The target is a carboxypeptidase-like regulatory domain-containing protein from a Sphingobacteriaceae bacterium.

Target sequence: MKRLLYILTALTLSLGTFANDDRNGGKEVTKTVFIKVTDSQGEELAGAKVVLAETGKEYITDFNGQIQITIKTTETLTLKVNSLGYNEVTLKSSELNTFTELSLSSL

Starting nanobody, numbered sequentially along the chain: QVQLVESGGGLVQAGGSLRLSCAASGYTGDDYTIGWFRQAPGKEREGVAAMPIDLNFILYADSVKGRFTISRDKGKNTVYLQMDSLKPEDTATYYCAAIYLDSSGKRVTQWGQGTQVTVSS

Backbone model:
């Protein structure tokens, strides 16, 4: 399976999110972001935790190191990414592309 | 050093069930993840289910969601994999693995010896 199939699925979702249909001139609009977490050698990290600091929502990477999150485009949220034995990575939701890859460094 | 012993594998017809056990010993810490992995002949080892000890989540591979259930006994020395609605493609050697930090703070994966699961059609 099928990294190629996953990539095509992500591109399809990207097209949906670029159709900027502003129904209410600044009403909250959501976007879906796919995050892949790896170690410094590109090996996928399952079970890594992503926390939205402002809301406390938590997400866990699957066995392909991936998660899907939905965020409001009107907010900038802080993501903290942790995995056992790795340094924490902090980033803002404004830094996220539709597909974002993060590499964690070992403690 | 952690030692892991799997048991409960066997031959089962499609649609049947098996329960795998992973007994852990020799570990003095309490901050580890235990999970199940599998490897079919000629294929790479893949993750099946995991219980990260520092998280309140259980992780399943998409191919087993709704059919397999990972659990741990109250003593946390034995982890189980209940496998229901088994399919021929579930045929593999199933391994228990423990993931933890060693005394120097480095991440270690310790593997069990594996138990064979064969699902006949």
């Amino acid at each position: 399976m099928k990294r190629l199939l996953y990539i095509l699925t992500a591109l399809t979702l990207s097209l949906g999110t670029f159709a900027n249909d502003d129904r209410n001139g600044g009403k909250e609009v959501t976007k879906t972001v796919f995050i892949k977490v790896t170690d410094s050698q590109g090996e996928e990290l399952a079970g890594a935790k992503v926390v939205l600091a402002e809301t406390g929502k938590e997400y866990i990477t699957d066995f392909n190191g991936q998660i899907q999150i939905t965020i409001k485009t009107t907010e900038t949220l802080t993501l903290k990414v942790n995995s056992l034995g790795y340094n924490e990575v902090t980033l803002k939701s404004s830094e996220l592309n539709t597909f974002t890859e993060l590499s964690l460094s070992s403690l | 050093q952690v030692q892991l012993v799997e048991s409960g594998g066997g031959l089962v017809q499609a649609g049947g069930s098996l329960r795998l056990s992973c007994a852990a010993s020799g570990y003095t810490g309490d901050d580890y993840t235990i999970g199940w992995f599998r490897q079919a002949p000629g294929k790479e080892r893949e993750g099946v289910a995991a219980m990260p000890i520092d998280l309140n989540f259980i992780l399943y591979a998409d191919s087993v969601k709704g059919r397999f259930t990972i659990s741990r006994d109250k003593g946390k020395n034995t982890v189980y994999l209940q496998m229901d609605s088994l399919k021929p493609e579930d045929t593999a050697t199933y391994y228990c693995a423990a993931i933890y930090l060693d005394s120097s703070g480095k991440r270690v994966t310790q593997w069990g010896q594996g138990t064979q699961v064969t699902v006949s059609s």

All structures and binding effects here are model predictions, and experiments might show otherwise.

Imagine a candidate that differs from the starting nanobody only by tyrosine in place of both Leu55 and Leu59, in CDR2. How does its affinity compare?

Result: Predicted affinity is lower. Originally, Leu55 rests against the target's Lys49, and Leu59 against its Asp62 and Phe63. The candidate has no reliable pose, so its contacts are unknown, though two rigid rings may fit poorly where leucines sit.

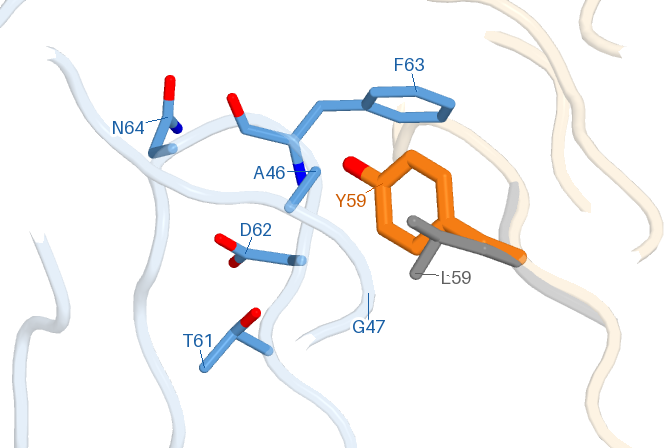
Tyrosine in place of Leu59, overlaid on the earlier pose near target Asp62 and Phe63, with the old side chain gray, the new orange and target residues blue. Only one of the repeated predictions is pictured each time, with dashes for its possible hydrogen bonds; some don't hold up in repeat predictions, and the text doesn't count them.

Do phenylalanine in place of Ile99 and leucine in place of Arg107, both in CDR3, leave binding unchanged?

Result: No, predicted binding goes down. Ile99 only grazes the target's Leu84, but Arg107 hydrogen-bonds to the target's Ser83 and Leu84 backbone and lies against its Tyr86. A leucine side chain cannot make those bonds, which may contribute, although the new placement is uncertain.

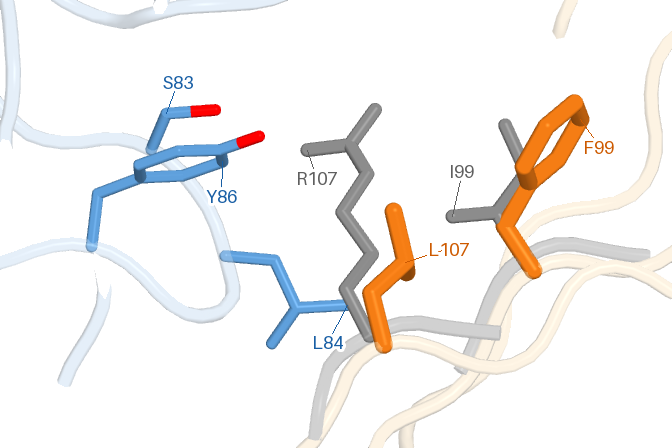
Leucine in place of Arg107 and phenylalanine in place of Ile99, overlaid near target Ser83, Leu84 and Tyr86.

How does a candidate with phenylalanine in place of Leu59 and tryptophan in place of Tyr100 bind?

Result: It is predicted to bind more weakly, with no dependable pose. Tyr100, in CDR3, scarcely reaches the target's Leu84. Phenylalanine keeps position 59 hydrophobic beside the target's Phe63, so shape may matter there, but the tryptophan could equally be responsible.

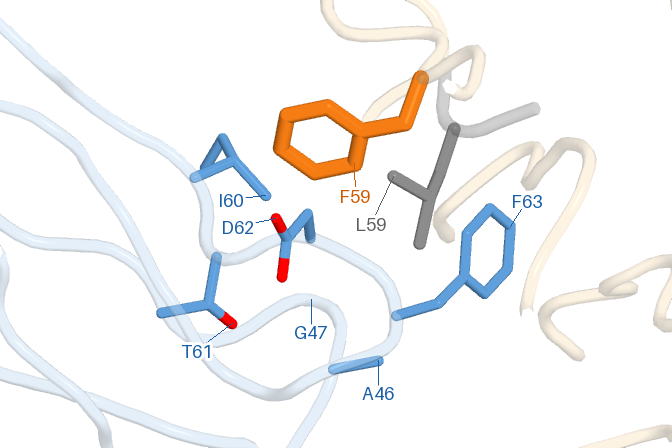
Phenylalanine in place of Leu59, near target Asp62 and Phe63.

Do proline in place of Leu55 and aspartate in place of Leu59 weaken the interaction?

Result: Yes, the modelled interaction weakens. With no trustworthy pose, we can only reason from chemistry: aspartate would bring a negative charge close to the target's Asp62, and proline could distort the CDR2 turn near its Lys49.

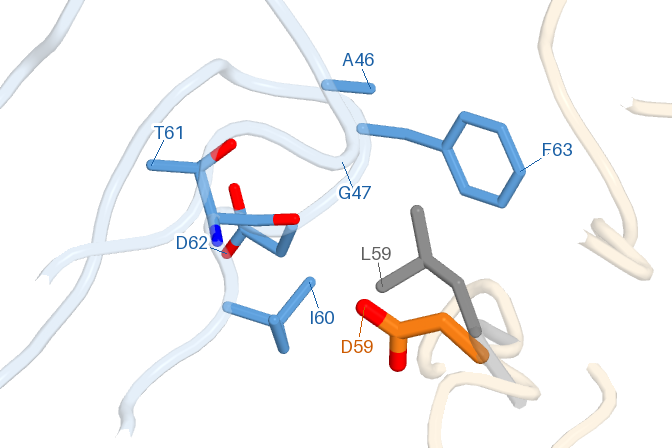
Aspartate in place of Leu59, overlaid near target Asp62 and Phe63.

What is the outcome of serine in place of both Leu59 and Leu101, with methionine in place of Arg107?

Result: A predicted reduction in binding. The two leucines cover the target's Phe63 and Leu84, respectively, and small, polar serines offer much less hydrophobic surface. Methionine also lacks arginine's hydrogen-bond donors. The pose is unresolved, and these effects cannot be separated.

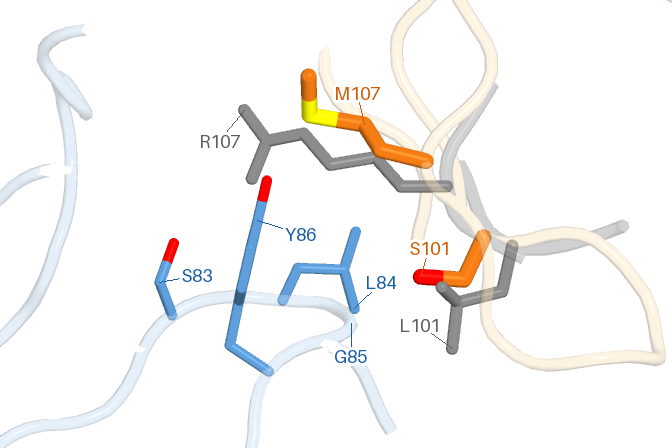
Methionine in place of Arg107 and serine in place of Leu101, overlaid near target Leu84 and Tyr86.

Suppose we introduce tyrosine in place of Phe57 and lysine in place of Arg107. What happens to binding?

Result: Predicted binding decreases, and the candidate cannot be placed reliably. Phe57, in CDR2, lies against the target's Glu58 and Ile60, and tyrosine retains its ring. Lysine retains arginine's charge but not its flat, branched tip, which may matter beside the target's Ser83 and Tyr86.

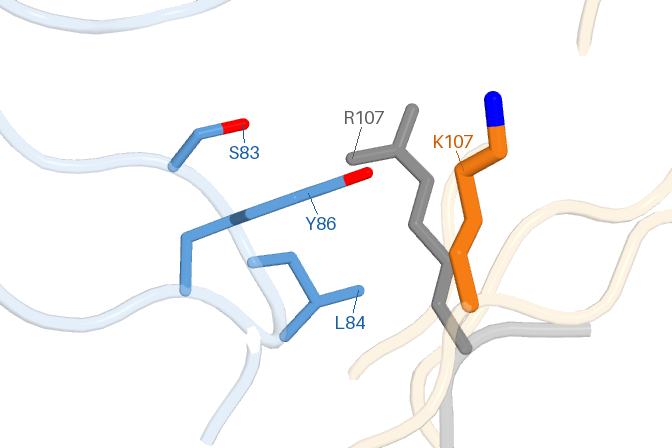
Lysine in place of Arg107, overlaid near target Ser83, Leu84 and Tyr86.

Picture the starting nanobody with isoleucine in place of Phe57 and glutamate in place of Tyr100. How does affinity compare?

Result: Computed affinity is lower, again without a settled pose. Isoleucine may cover the target's Ile60 less well than a ring does, while glutamate could disturb CDR3 near the target's Leu84.

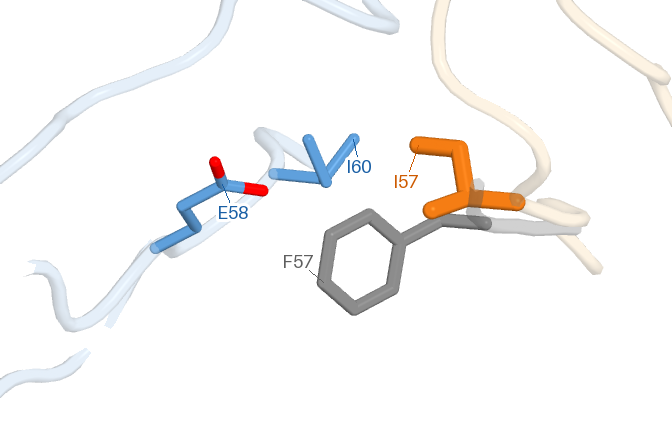
Isoleucine in place of Phe57, overlaid near target Glu58 and Ile60.

Do tyrosine in place of Phe57 and glutamine in place of Gly105 leave binding unchanged?

Result: No, predicted binding goes up, and this becomes the best design so far. Tyr57 still meets the target's Ile60, though no longer its Glu58. Position 105, in CDR3, has no consistent contact before or after, so contacts do not explain the gain. Tyr57 also appeared in the candidate carrying Lys107, which suggests that lysine was the liability there.

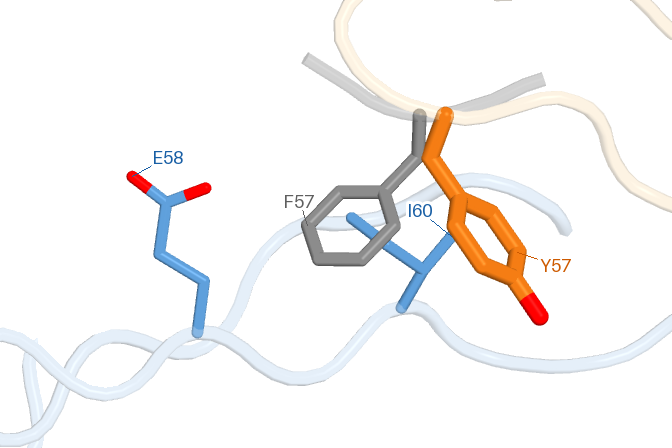
Tyrosine in place of Phe57, near target Glu58 and Ile60.

Building on that design, how does a candidate bind with glutamine in place of Ala50, phenylalanine in place of Leu59 and valine in place of Leu101?

Result: It is predicted to bind far more weakly, with no credible pose. Ala50, in CDR2, and Leu59 both touch the target's Phe63, so enlarging both could crowd it. Valine may also be too short to replace Leu101 against the target's Leu84.

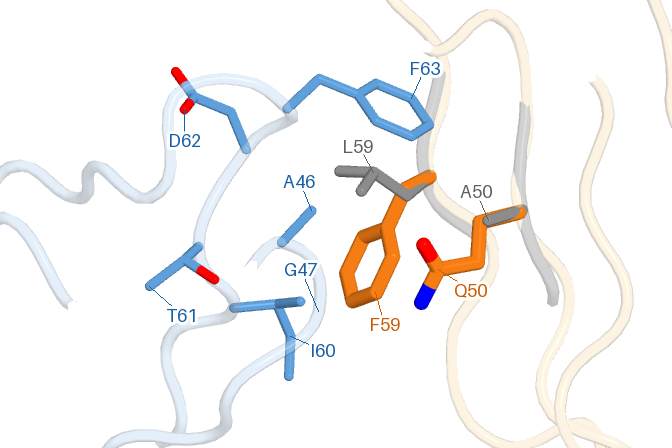
Phenylalanine in place of Leu59 and glutamine in place of Ala50, overlaid near target Asp62 and Phe63.

Do glutamine in place of Ala50 and phenylalanine in place of Pro52 weaken the interaction?

Result: No, the predicted interaction tightens greatly, and both substitutions are carried forward. Gln50 keeps the contact with the target's Phe63. Pro52 had no steady partner, whereas Phe52 settles on the target's Ala46 and Gly47, whose small size plausibly leaves room for a ring to lie close.

The interface also shifts: the binder's framework Ala61 gains contact with Phe63 as its Phe37 loses it, and its Arg107 loses the bond to the target's Ser83. Neither substitution can take sole credit, but Gln50 alone probably does not explain the previous candidate's drop.

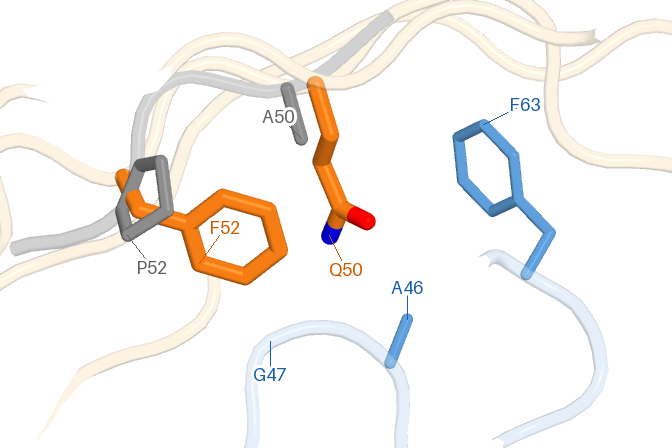
Glutamine in place of Ala50 and phenylalanine in place of Pro52, near target Ala46, Gly47 and Phe63.

What is the outcome of adding glutamine in place of Thr33, asparagine in place of Asp102 and isoleucine in place of Thr109?

Result: A predicted improvement, making this the best design so far. In CDR1, Gln33 reaches the target's Leu84, where the shorter threonine had no steady contact. CDR3 positions 102 and 109 make no lasting contact either way. The added reach is a plausible explanation, though indirect help from the other two is possible.

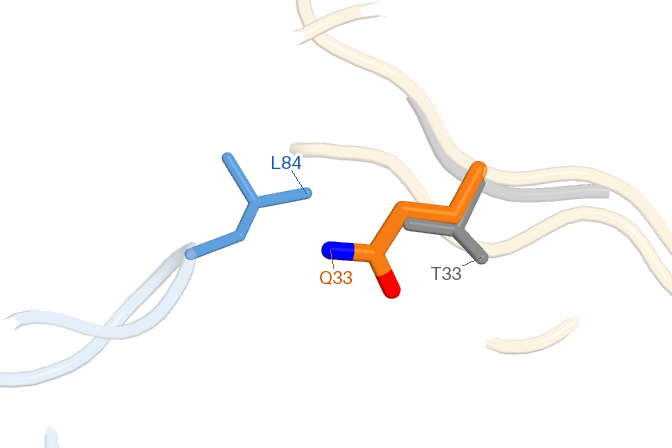
Glutamine in place of Thr33, near target Leu84.

Suppose we now introduce phenylalanine in place of Asp31 and isoleucine in place of Leu55. What happens to binding?

Result: Predicted binding decreases sharply, and the pose becomes uncertain. Asp31, in CDR1, only brushes the target's Leu84, and Leu55 now only skims its Gly47, Lys49 and Ile60. Such light contacts do not explain the loss; altered loop shape is one possibility.

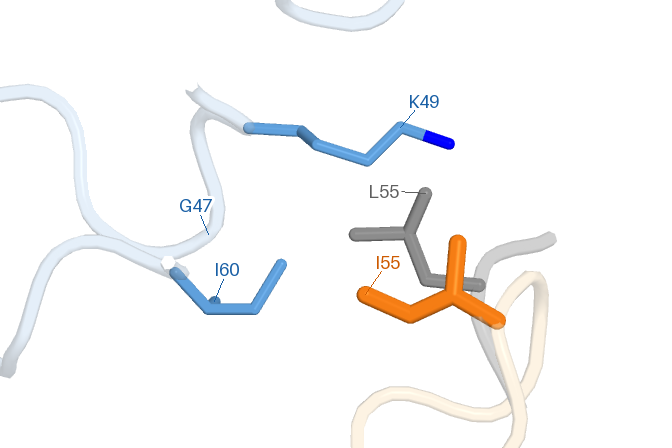
Isoleucine in place of Leu55, near target Gly47, Lys49 and Ile60.

Imagine the best design so far with threonine in place of Gln33 and valine in place of Ile99. How does affinity compare?

Result: Predicted affinity is lower. Restoring threonine removes that position's contact with the target's Leu84, while Val99 grazes Leu84 much as isoleucine does. The binder's Leu55 gains contact with the target's Lys49, without making up the loss. This supports a role for Gln33, although the valine may contribute too.

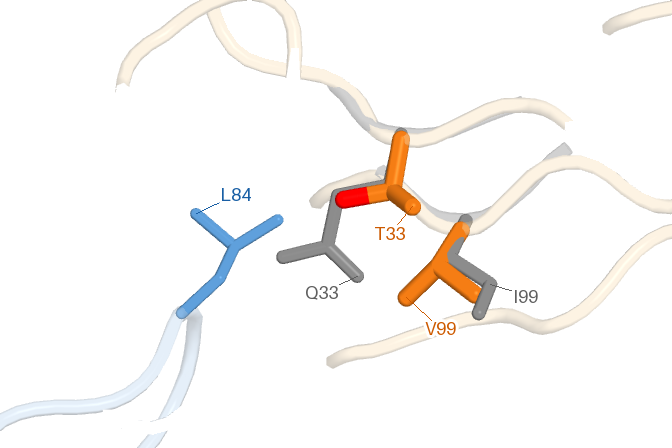
Threonine in place of Gln33 and valine in place of Ile99, near target Leu84.

Do tyrosine in place of Leu59 and phenylalanine in place of Gln105 leave binding unchanged?

Result: No, computed binding goes down steeply, with no convincing pose. Gln105 only just reaches the target's Leu107, whereas Leu59 sits against its Asp62 and Phe63. A ring at 59 again accompanies a loss, hinting that this site prefers leucine's shape.

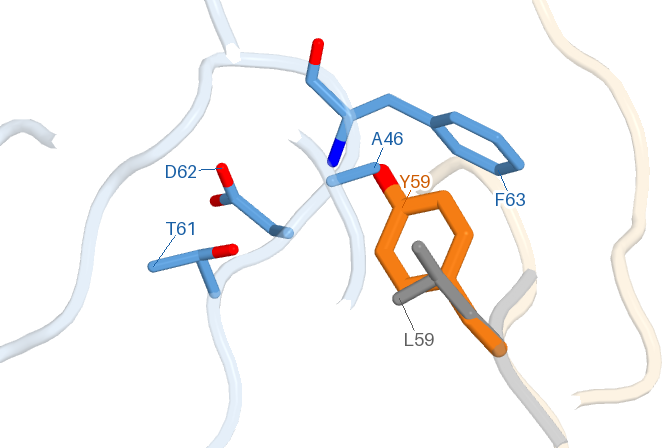
Tyrosine in place of Leu59, overlaid near target Asp62 and Phe63.

How does a candidate with histidine in place of Leu59 and tryptophan in place of Arg107 bind?

Result: It is predicted to bind much more weakly, and its placement is unreliable. Histidine puts a polar ring where leucine meets the target's Phe63. Arg107 rests on the target's Tyr86, and tryptophan would exchange that flexible, charged chain for rigid bulk. Either could be costly.

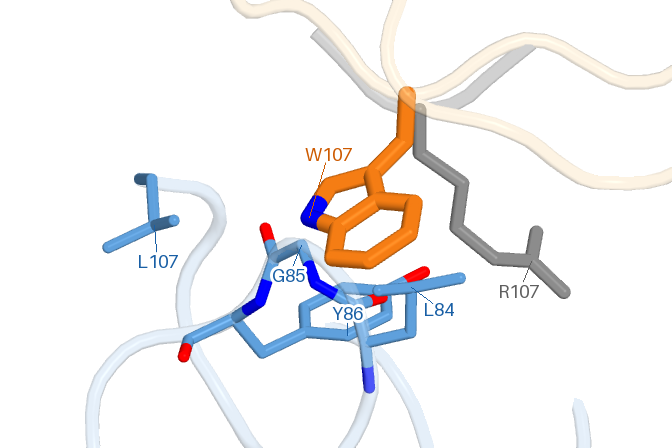
Tryptophan in place of Arg107, overlaid near target Leu84, Gly85 and Tyr86.

Do isoleucine in place of Leu101 and glutamine in place of Arg107 weaken the interaction?

Result: Yes, the modelled interaction weakens greatly. Ile101 keeps the contact with the target's Leu84 and adds its Gly85, while Gln107 hydrogen-bonds to the Leu84 backbone. However, position 107 no longer touches the target's Tyr86. That contact may be worth more than the new ones, perhaps because arginine's positive charge suits an aromatic ring.

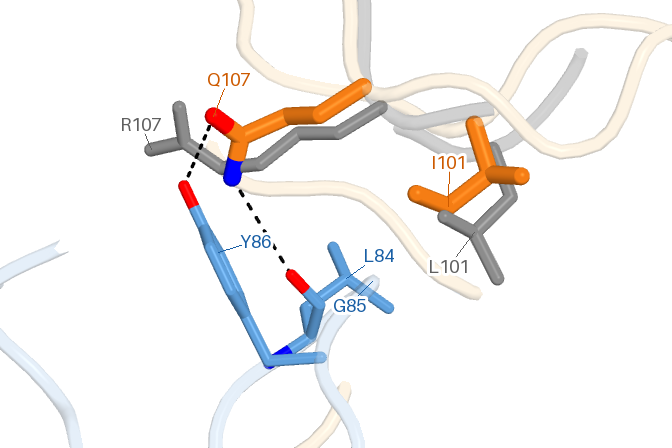
Glutamine in place of Arg107 and isoleucine in place of Leu101, near target Leu84, Gly85 and Tyr86.

What is the outcome of phenylalanine in place of both Ile99 and Arg107?

Result: A large predicted reduction in binding. Despite its size, Phe99 still only grazes the target's Leu84. Phe107 lies on the target's Leu84 and Gly85 instead of its Tyr86. As with glutamine, leaving Tyr86 accompanies a steep loss, suggesting that hydrophobic contact nearby is a poor replacement.

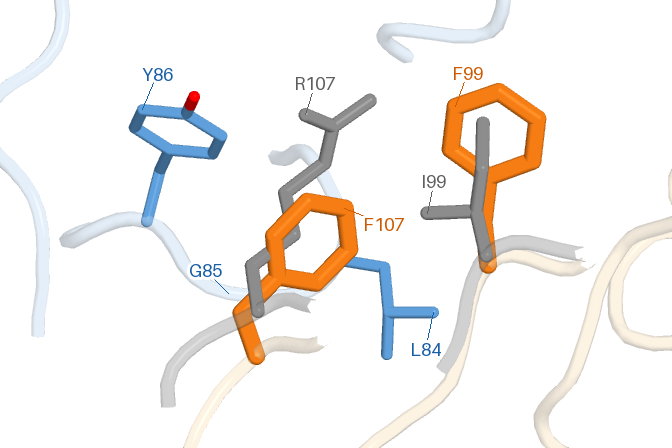
Phenylalanine in place of Arg107 and Ile99, near target Leu84, Gly85 and Tyr86.

Suppose we introduce valine in place of Gln50, threonine in place of Phe52 and valine in place of Tyr100. What happens to binding?

Result: Predicted binding decreases markedly, and no firm pose emerges. Short, branched side chains probably cannot reproduce Gln50's fit against the target's Phe63 or Phe52's cover of its Ala46 and Gly47. Tyr100 hardly touches the target, but removing its ring might unsettle CDR3.

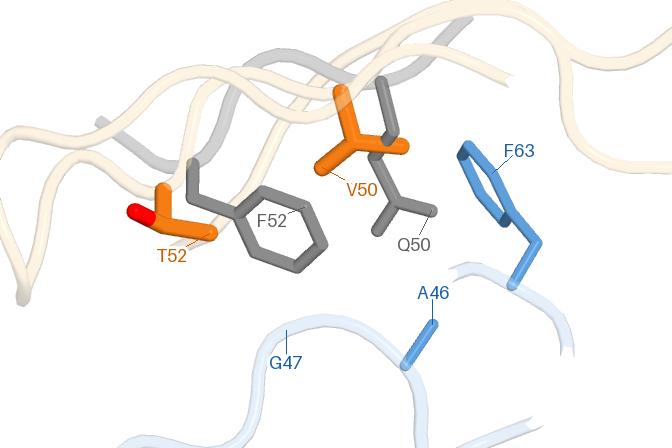
Threonine in place of Phe52 and valine in place of Gln50, near target Ala46, Gly47 and Phe63.

Imagine a candidate with glutamate in place of Gln33 and lysine in place of Leu55. How does its affinity compare with the best design so far?

Result: Predicted affinity is lower. Glu33 keeps the contact with the target's Leu84 but puts a charge against that hydrophobic side chain. Lys55 presses on the target's Lys49, which leucine only skims, bringing like charges together. Either mismatch could account for the decline.

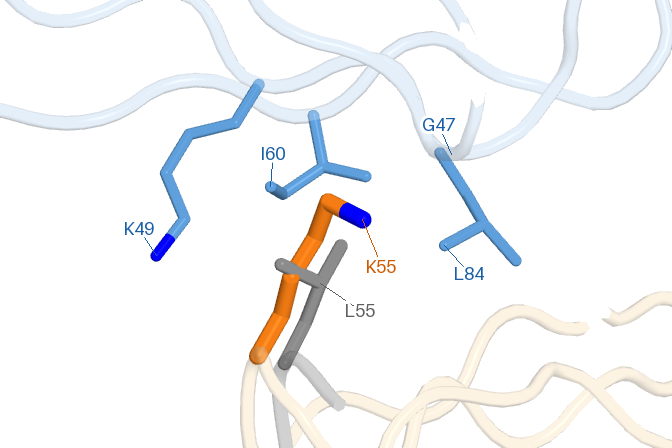
Lysine in place of Leu55, near target Gly47, Lys49, Ile60 and Leu84.

The best design overall is the eleventh candidate, which carries Gln33, Gln50, Phe52, Tyr57, Asn102, Gln105 and Ile109. It is predicted to bind far better than the starting nanobody, with moderate confidence in its interface.

Final sequence: QVQLVESGGGLVQAGGSLRLSCAASGYTGDDYQIGWFRQAPGKEREGVAQMFIDLNYILYADSVKGRFTISRDKGKNTVYLQMDSLKPEDTATYYCAAIYLNSSQKRVIQWGQGTQVTVSS

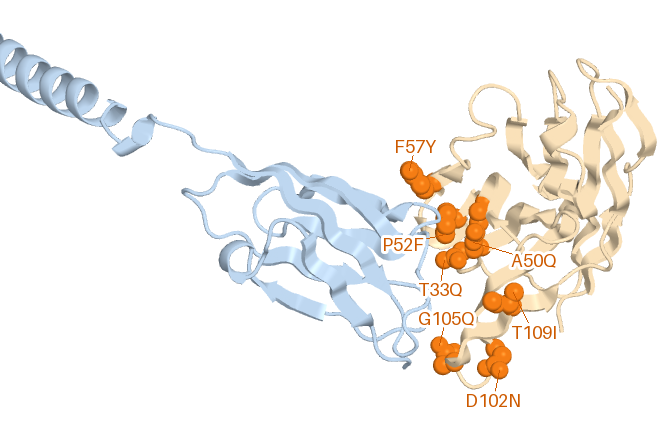
The final complex, with the target pale blue, the binder pale orange and side chains that differ from the start as orange spheres.

So what does this target want? Around its Phe63 and neighboring strands, the predictions favor close, uncharged packing. The binder's Gln50, Leu59 and Ala61 gather on Phe63, with Leu59 also meeting Asp62. Aromatic rings suit binder position 52, over the target's Ala46 and Gly47, and position 57, against its Ile60.

At the target's Leu84 to Tyr86 loop, the predictions favor a long, neutral glutamine at binder position 33 and leucine at 101, both against Leu84, with arginine at 107 on Tyr86. The binder's Lys106 adds a hydrogen bond to the backbone of the target's Leu107, though no candidate tests its value.

The predictions argue against replacing the binder's Leu59 or Arg107, since every candidate that does so fares worse. They also discourage shortening binder residues 33, 50, 52 and 101, placing charge against the target's Leu84, and setting like charges beside its Lys49 or Asp62. Because every candidate combines substitutions, each of these preferences remains an inference.